Q: The target is a bacterial dTTP/UTP pyrophosphatase.

Target sequence: MYKTEKKLILASASPRRKSMLENLGIRFSICSAEIDEEPRPGEMPENLVVRLATEKVQSVAQRYPESWVLGADTIVCINDEILGKPTDQDEAVEMLMRLSGTTHDVFTGYSLLHRVYAIERSGYRRSGVSFGAFDLATAQAYVATGEPLDKAGAYGIQGLGSGLVREITGSYTSIVGIPLDSVISLLTEYGVISSVIAG

Starting nanobody: QVQLVESGGGLVQAGGSLRLSCAASGYLGDIRYMGWFRQAPGKEREGVAAMKLKDDKALYADSVKGRFTISRDKGKNTVYLQMDSLKPEDTATYYCAAFRGFSPYTESAHWGQGTQVTVSS

Predicted starting complex, target first:
């Protein structure tokens, strides 16, 4: 559906972001960056995800100034608290039990940068996710699979965690890790990709 | 009722140090953070440092990182802000806040009355 016309780097090691872009036929290389992911005091989640996405692409673009660099950052929020990646299985279960039977928010920020052309564009999406009520045994079984341990909020809406989700409001792809509608529009605007009819 | 009492402000020359204290009284309930916010004349109040009460994780504004240290005395429900290498730009009223979520700008947040820090050149 899409053809990649210019050099593109994904500044993310996320398998989910990689797969979503690959499934659209977009070609890119991967280069992740180490950045300080700590929130600042009083920093709102929409500002945090945009800042982190932007810092990731800025870091990568220093090394690749002639490539387009795309980055993203995703957080899960409940009751005004950020749920990061769990440190162990016990914390993952605790996070899931806090989410059980409630609605929480997922924020994903994205950033596109080209250092030589001095282009920097960013944005975010806020989406709602409602979980069905599930018991402790269900949360423990899900955590035992290993799937939740590398994910904010201790779950993934794809795969084994899909059965926990009752309803969503907003962007499915943003909940997974990158708002594809926004990103495709942005990449098309700068001619990084074009729409094609595959034969 | 949560009450917050700040102390330790004052006048100091650039390069000097001050230590602010914020003592919390009353039941904290679902308060998850205590921290310091500051407001210079004509500017909006900004976050300086905060501590997550569950695990004592410290958060800092970029402008103070490496110079300021937030710490806590769990036995006294007191947080401290050690301010080293002070600059004239640090001049502001410093407020202690106790809050549940990301931001103290909610009705559930508690604020102290503030303490003045003035850094002369």
């Amino acid at each position: 559906m899409y053809k990649t016309e210019k050099k593109l780097i994904l500044a993310s090691a996320s398998p989910r972001r990689k797969s979503m872009l690959e499934n659209l036929g977009i070609r890119f290389s991967i280069c992740s960056a180490e950045i300080d992911e700590e929130p600042r005091p009083g920093e709102m989640p929409e500002n945090l995800v945009v800042r982190l996405a932007t810092e990731k692409v800025q870091s990568v673009a220093q090394r690749y100034p002639e490539s387009w660099v795309l980055g993203a950052d995703t957080i899960v929020c409940i009751n005004d608290e950020i749920l990061g990646k769990p440190t162990d299985q016990d914390e993952a279960v605790e996070m899931l039990m806090r989410l059980s039977g409630t609605t929480h928010d997922v924020f994903t920020g994205y950033s596109l940068l080209h250092r030589v052309y001095a282009i920097e564009r960013s944005g975010y999406r806020r989406s709602g996710v409602s979980f069905g009520a599930f018991d402790l045994a269900t949360a423990q079984a899900y955590v035992a699979t290993g799937e939740p341990l590398d994910k904010a909020g201790a779950y993934g809406i794809q795969g084994l965690g899909s059965g926990l989700v009752r309803e969503i409001t907003g962007s499915y792809t943003s909940i997974v890790g990158i708002p594809l509608d926004s990103v495709i529009s942005l990449l098309t605007e700068y001619g990084v990709i074009s729409s094609v009819i595959a034969g | 009722q949560v009450q917050l009492v700040e102390s330790g402000g004052g006048l100091v020359q650039a390069g000097g140090s001050l230590r602010l204290s914020c003592a919390a009284s009353g039941y904290l309930g679902d308060i998850r953070y205590m921290g310091w916010f500051r407001q210079a004349p004509g500017k909006e109040r900004e976050g300086v440092a905060a501590m997550k009460l569950k695990d004592d994780k410290a958060l800092y504004a970029d402008s103070v990182k490496g110079r300021f240290t937030i710490s806590r005395d769990k036995g006294k429900n007191t947080v401290y802000l050690q301010m080293d290498s002070l600059k004239p730009e640090d001049t502001a009223t410093y407020y202690c806040a106790a809050f549940r979520g990301f931001s103290p700008y909610t009705e559930s947040a508690h604020w102290g009355q503030g303490t003045q820090v003035t850094v002369s050149s």

A: Every statement about binding here is inferred from computed structures, and neither the structures nor the outcomes are measured.

Q: With each chain numbered sequentially, the first design changes the binder's R to Y at position 32, L to M at 59 and S to R at 103. Which binds more strongly, this or the starting reference?

A: The reference is predicted to bind more strongly. In CDR1, Y32 still rests against target E81 but cannot keep arginine's salt bridge. M59 adds target P39 to leucine's contact with P41. R103 pairs with target D80 while binder R100 loses that pairing, so the new charge may merely replace an existing one. The start remains the reference.

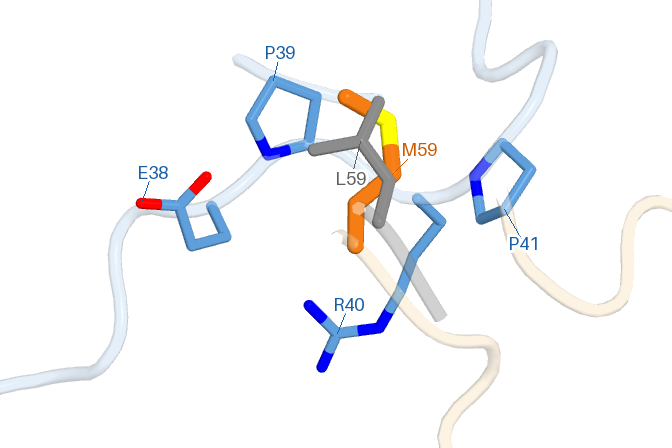
L to M at position 59 is shown near target E38 to P41, with the old side chain gray, the new one orange and target residues blue. Dashes in these pictures mark polar contacts in a single prediction; the text counts only contacts that most of the models share.

Q: Judge Y to N at position 105 with S to N at 108. Does binding drop?

A: No, predicted binding climbs. Neither CDR3 position holds a steady contact with the target before or after, so the contacts don't explain the gain. Both changes are carried into the new reference.

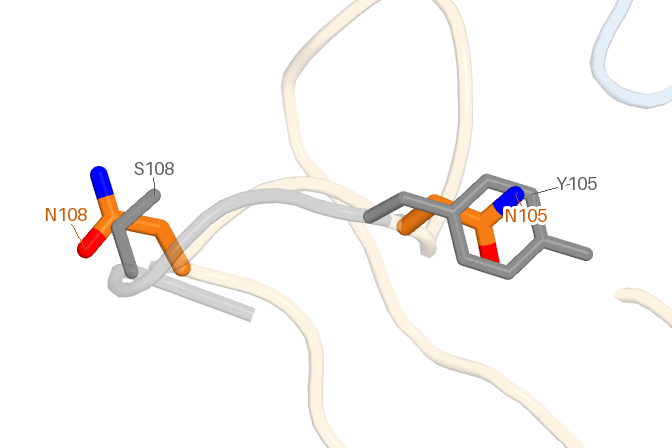
Y to N at position 105 and S to N at 108 are shown, with no target residue close enough to draw.

Q: Following F to G at position 99, P to G at 104 and A to S at 109, how does the binder compare?

A: It is predicted to bind better, and becomes the reference. P104 only grazes target G42, whereas G104 makes a backbone hydrogen bond with it. Positions 99 and 109 have no stable contact in either form. The pose shifts: binder K52 gains a salt bridge with target E38, binder K65 loses one with target D36, and binder F102 moves from target M44 and P45 onto P41. The glycines may let CDR3 settle differently, though no single change can be credited.

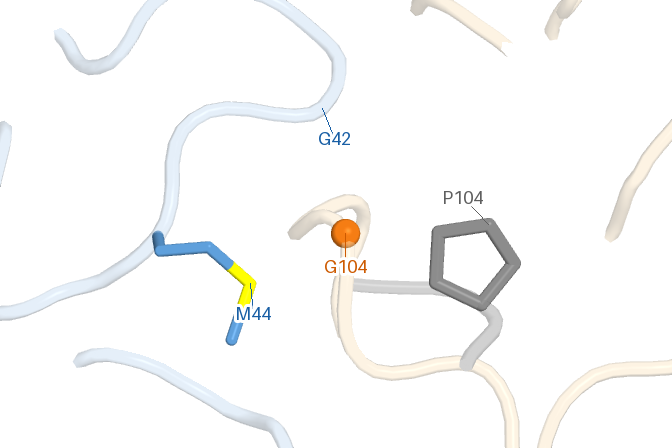
P to G at position 104 is shown near target G42 and M44, with the old binder laid onto the new pose.

Q: Which way does binding move with R to H at position 32, R to H at 100 and S to Y at 103?

A: Sharply downward, in the prediction. H32 offers a hydrogen bond to target E81 where arginine has salt bridges to E81 and E94. Position 100 stays marginal, and Y103 reaches target P39 and I82. Binder A50, K52 and G104 lose their holds on target P41, E38 and G42. Mostly neutral histidines probably suit this acidic surface less well, and the tyrosine may displace the loop.

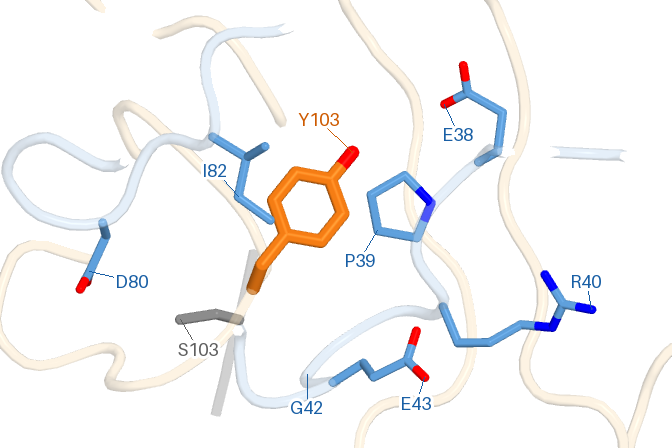
S to Y at position 103 is shown with target residues including P39, D80 and I82.

Q: How do G to K at position 101, E to Q at 107 and N to W at 108 alter recognition of the target?

A: Predicted recognition worsens greatly, and the binder cannot be placed reliably. In the reference, binder N108 hydrogen-bonds to target D80, while G101 lies at the edge of target D80 and E81 and E107 skims D80. Lysine and tryptophan may be too bulky here, even though the charge changes look suited to an acidic patch.

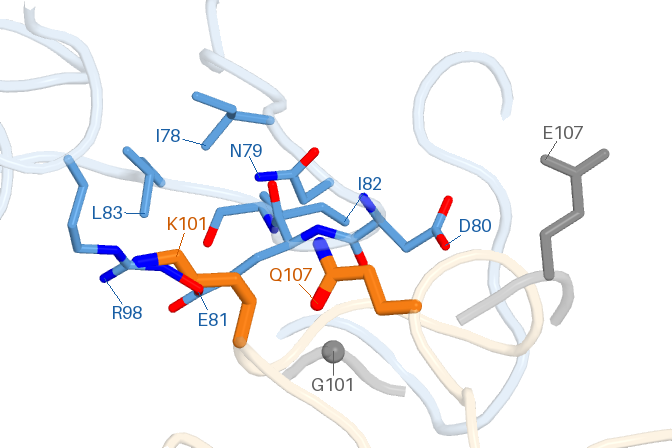
G to K at position 101 and E to Q at 107 are laid onto the earlier pose, near target D80, E81 and R98.

Q: What happens to affinity with R to K at position 32, S to T at 103 and T to S at 106?

A: Predicted affinity rises, making this the reference. K32 gives up target E94 but lies against E81 and keeps that salt bridge, and binder R100 now pairs with E81 too. Where S103 makes only glancing contact, T103 nestles against target M44 and D80 and hydrogen-bonds to D80. Its extra methyl plausibly adds packing while preserving the hydroxyl. Position 106 stays out of steady contact. The gain comes despite lost hydrogen bonds from binder G104 to target G42 and binder N105 to target D80.

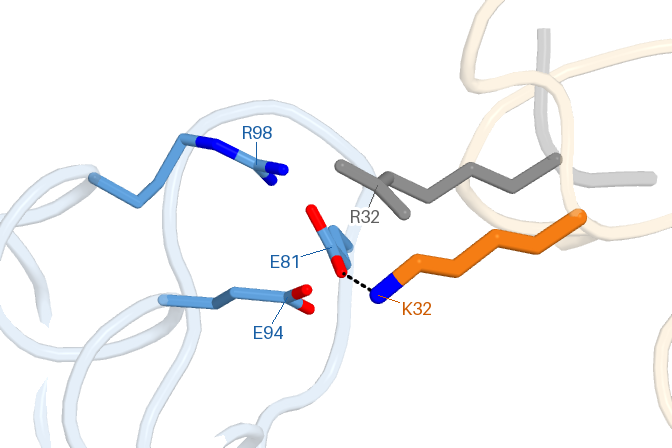
R to K at position 32 is shown with target E81, E94 and R98.

Q: Rank F to G at position 102, T to I at 103 and N to L at 105 against the reference.

A: The reference is predicted to be far stronger, and the variant has no dependable pose. Glycine removes the ring that sits on target P41, and isoleucine lacks the hydroxyl for bonding to target D80. Binder N105 has little contact to lose, so the first two changes are the likelier causes.

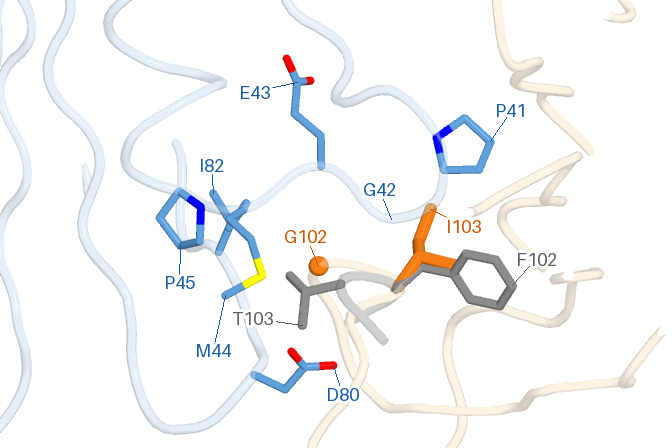
F to G at position 102 and T to I at 103 are laid onto the earlier pose, near target P41, G42, M44 and D80.

Q: Does binding drop with K to D at position 57 and L to R at 59?

A: Yes, it is predicted to drop. In CDR2, K57 forms salt bridges with target D36 and E38, whereas D57 hardly reaches E38. R59 picks up D36 and keeps leucine's contacts with target E38 and P41, and binder Y33 gains a hydrogen bond to E38. That apparently cannot offset putting a negative charge beside acidic residues.

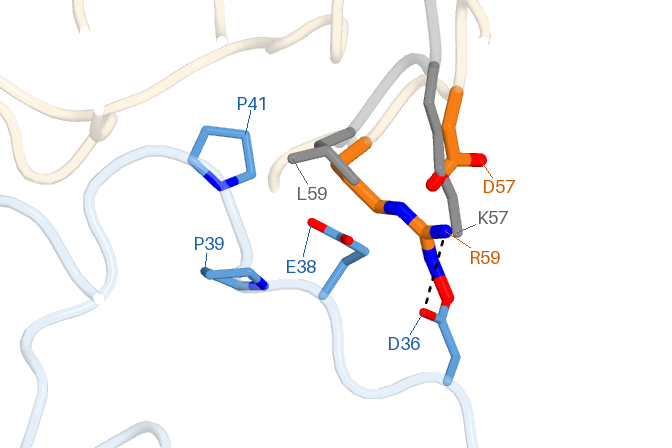
K to D at position 57 and L to R at 59 are shown with target D36, E38, P39 and P41.

Q: How does the binder compare after K to R at position 52, T to I at 103 and S to T at 109?

A: It is expected to bind much worse. R52 keeps the charge yet loses the salt bridge to target E38. I103 leaves target M44 and D80, and T109 loses serine's faint contact with D80. Binder F102 moves off target P41 and G42 onto I82, while binder N105 takes up G42. Conservative-looking changes can evidently unseat the loop.

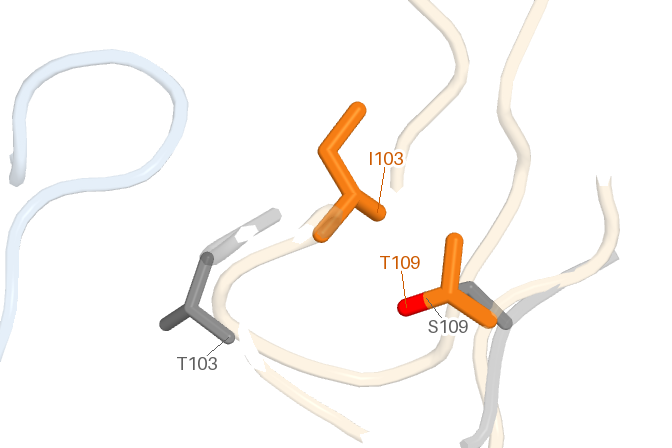
T to I at position 103 and S to T at 109 are shown with the old binder laid onto the new pose and no target residue close enough to draw.

Q: What direction does binding take with L to F at position 59, R to S at 100 and T to F at 103?

A: Steeply downward by prediction, with no trustworthy placement. Serine cannot supply the salt bridge from binder R100 to target E81, and F103 cannot supply threonine's hydrogen bond to target D80. The ring at 59 may also crowd target E38 and P41, where leucine fits.

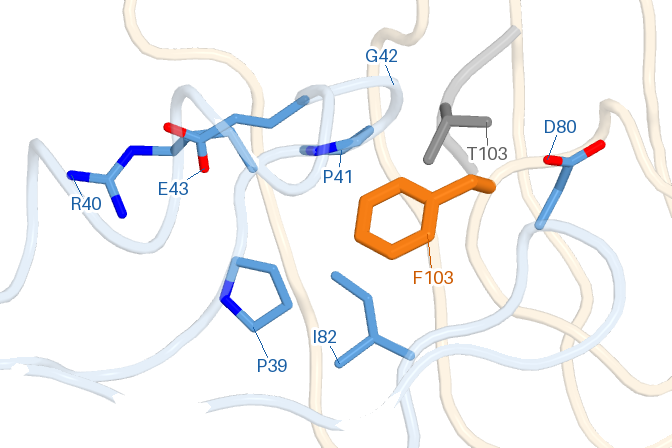
T to F at position 103 is shown near target P39 to E43, D80 and I82.

Q: How do R to P at position 100 and E to R at 107 affect recognition?

A: Modelled recognition worsens. P100 scarcely meets target E81, so the salt bridge disappears, and relief from the like charge of target R98 seems not to repay it. Position 107 has no steady partner with either charge. Binder N108 gains a hydrogen bond to the backbone of target N79, but the reference stands.

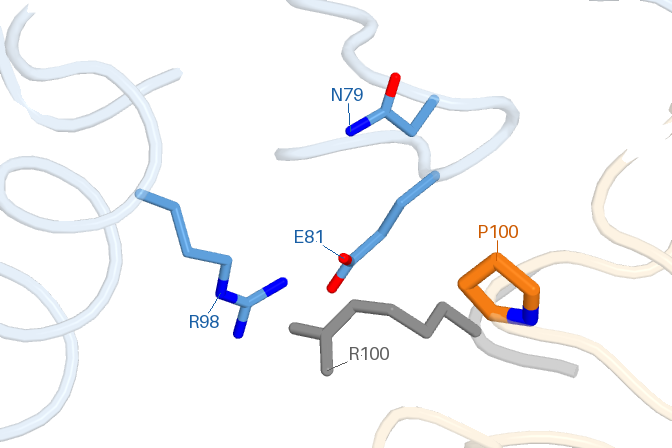
R to P at position 100 is shown with target N79, E81 and R98.

Q: Describe the effect on affinity of K to Q at position 54, L to I at 59 and F to I at 102.

A: Predicted affinity falls a long way. Q54 loses lysine's slight contact with target T87 and E91, and I59 keeps target E38 and P41. I102 retains the backbone bond with target G42 and spreads across P39, R40 and P41. These contacts don't explain so large a loss, though an aromatic ring may suit the proline better than a branched chain does.

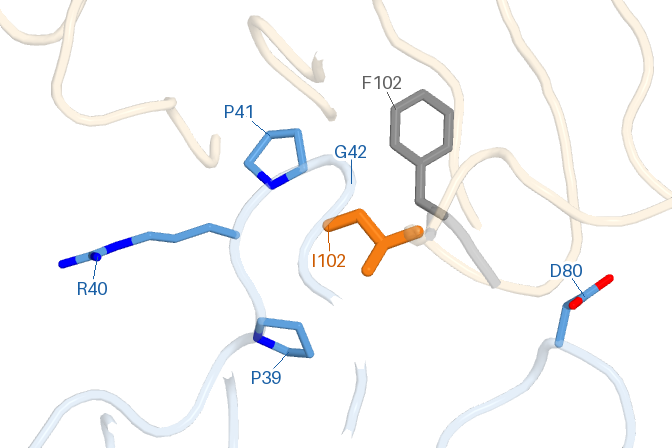
F to I at position 102 is shown with target P39 to G42 and D80.

Q: Which is stronger, the reference or a design with G to D at position 101, F to L at 102 and N to E at 108?

A: The reference, by a wide predicted margin. D101 hydrogen-bonds to the backbone of target I82 but presses against E81. E108 trades asparagine's contact with target D80 for a position near E81 as well, so repulsion is likely, and binder K32 switches from target E81 to E91. L102 keeps the backbone bond with target G42, but both it and binder L59 lose target P41.

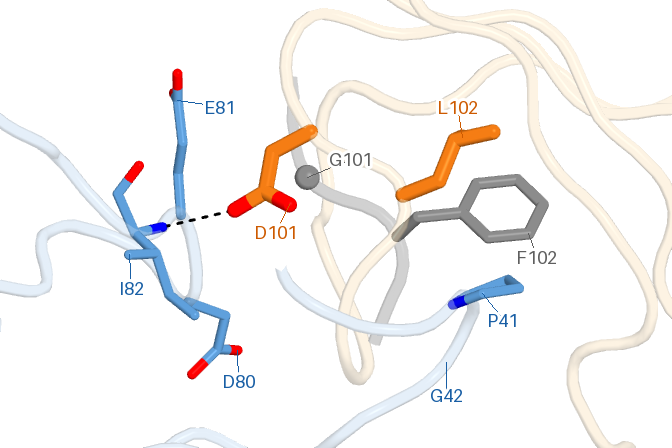
G to D at position 101 and F to L at 102 are shown with target P41, G42 and D80 to I82.

Q: Judge A to H at position 50, L to W at 59 and T to N at 103. Does binding drop?

A: Yes, predicted binding drops heavily, and the modelled complex is too uncertain to interpret. In the reference, binder A50 and L59 both sit against target P41, so enlarging them together probably overfills that space. N103 stays polar but lacks threonine's branched shape beside target M44 and D80.

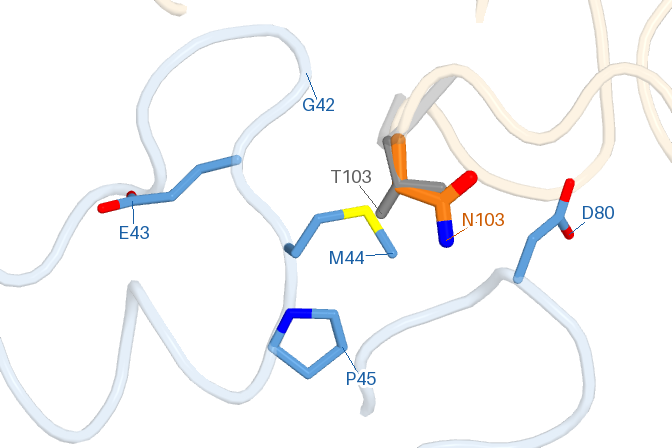
T to N at position 103 is shown with target G42 to P45 and D80.

Q: Following K to R at position 32, T to S at 103 and N to S at 108, how does the binder compare?

A: It is predicted to bind worse. R32 keeps the salt bridge with target E81 but leans on positively charged target R98. S103 loses its grip on target M44 and D80, although S108 hydrogen-bonds to D80. Binder K54 gains a salt bridge with target E94, while binder K52 and R100 lose theirs with target E38 and E81. This supports lysine at 32 with threonine at 103, without separating their effects.

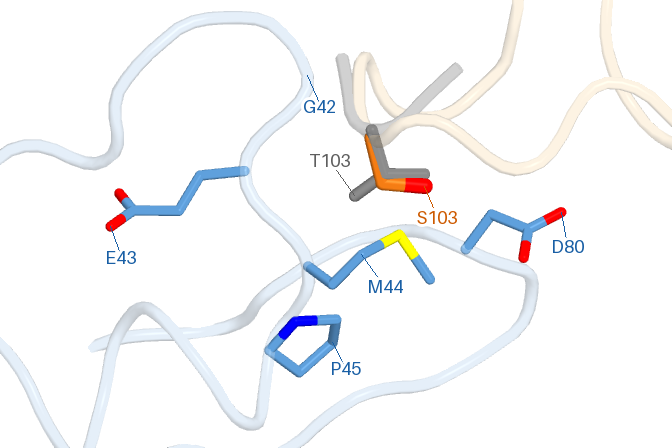
T to S at position 103 is shown with target G42 to P45 and D80.

Q: Which way does binding go with R to E at position 100 and F to G at 102?

A: Far downward in the prediction, with no credible pose. Glutamate could in principle pair with target R98, but it replaces the binder's salt bridge to target E81 with a like charge. Glycine also strips away the ring covering target P41, and either loss could matter.

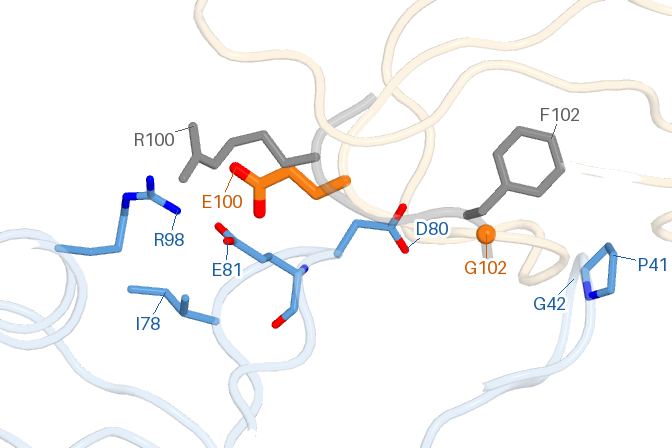
R to E at position 100 and F to G at 102 are laid onto the earlier pose, near target P41, G42, E81 and R98.

Q: How is recognition altered by R to K at position 100, G to F at 101 and S to G at 109?

A: It is predicted to worsen greatly, and no reliable arrangement emerges. K100 preserves the charge that pairs with target E81, and binder S109 only skirts target D80. Suspicion therefore falls on F101, which puts a large ring where glycine passes target D80 and E81, though the change is not isolated.

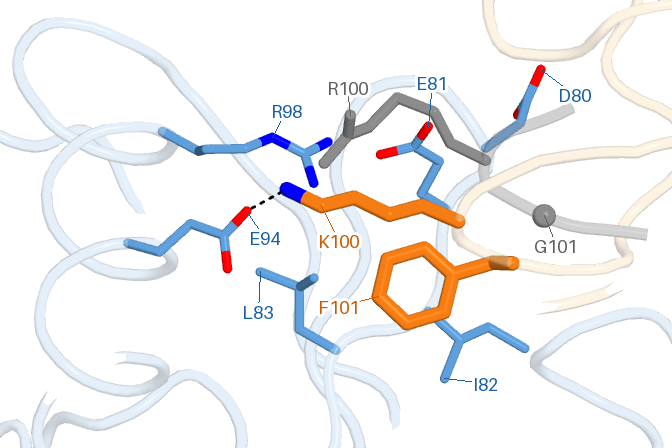
R to K at position 100 and G to F at 101 are shown with target D80 to L83, E94 and R98.

Q: What happens to affinity with L to I at position 59 and N to Q at 105?

A: Predicted affinity holds about steady, so the reference stays. I59 keeps target P41 but loses E38, and binder A50 slips off P41. Q105 brushes target M44 as well as the D80 that asparagine grazes. Isoleucine seems tolerable at 59, which points to position 54 or 102 for the earlier loss involving it.

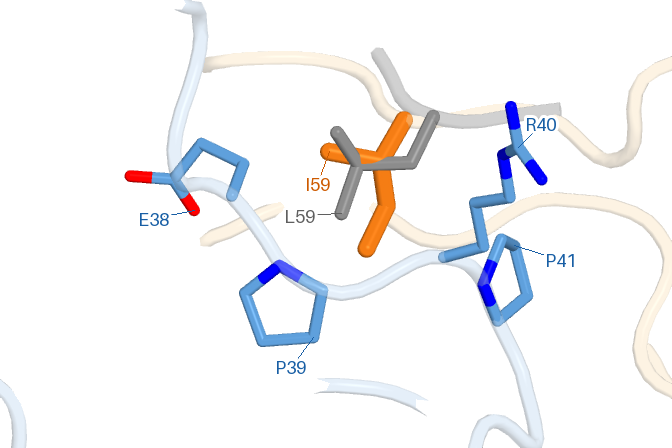
L to I at position 59 is shown with target E38 to P41.

Q: Which design is best overall?

A: The sixth, which is predicted to bind far better than the start and has a confidently modelled interface. It carries K32, G99, T103, G104, N105, S106, N108 and S109.

Final sequence: QVQLVESGGGLVQAGGSLRLSCAASGYLGDIKYMGWFRQAPGKEREGVAAMKLKDDKALYADSVKGRFTISRDKGKNTVYLQMDSLKPEDTATYYCAAGRGFTGNSENSHWGQGTQVTVSS

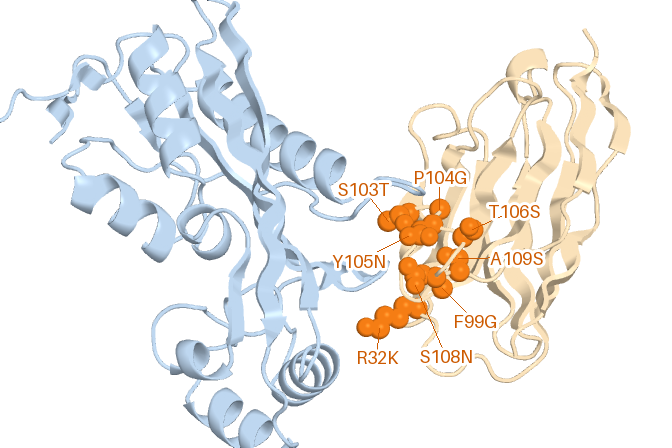
The final complex is shown with the target pale blue, the binder pale orange and the side chains that differ from the start as orange spheres.

Q: What does this target want from a binder?

A: The predictions favor positive side chains facing its acidic patches: binder K52 and K57 at target E38, with K57 also reaching D36, and binder K32 and R100 at target E81. Binder D62 supplies the opposite charge for target R40.

Around target P41, they favor a small residue at binder position 50, leucine or isoleucine at 59, and phenylalanine at 102, whose backbone bonds to target G42, where binder F37 also rests. Target M44 and D80 suit threonine at binder 103, with N108 alongside D80. Glycines at 99, 101 and 104 may help CDR3 fit.

The predictions disfavor acidic residues at binder 57, 100, 101 or 108, added bulk at 50, 101 or 103, aromatic rings at 59, and loss of the ring at 102. Because the changes come in groups, these preferences are inferences from combinations.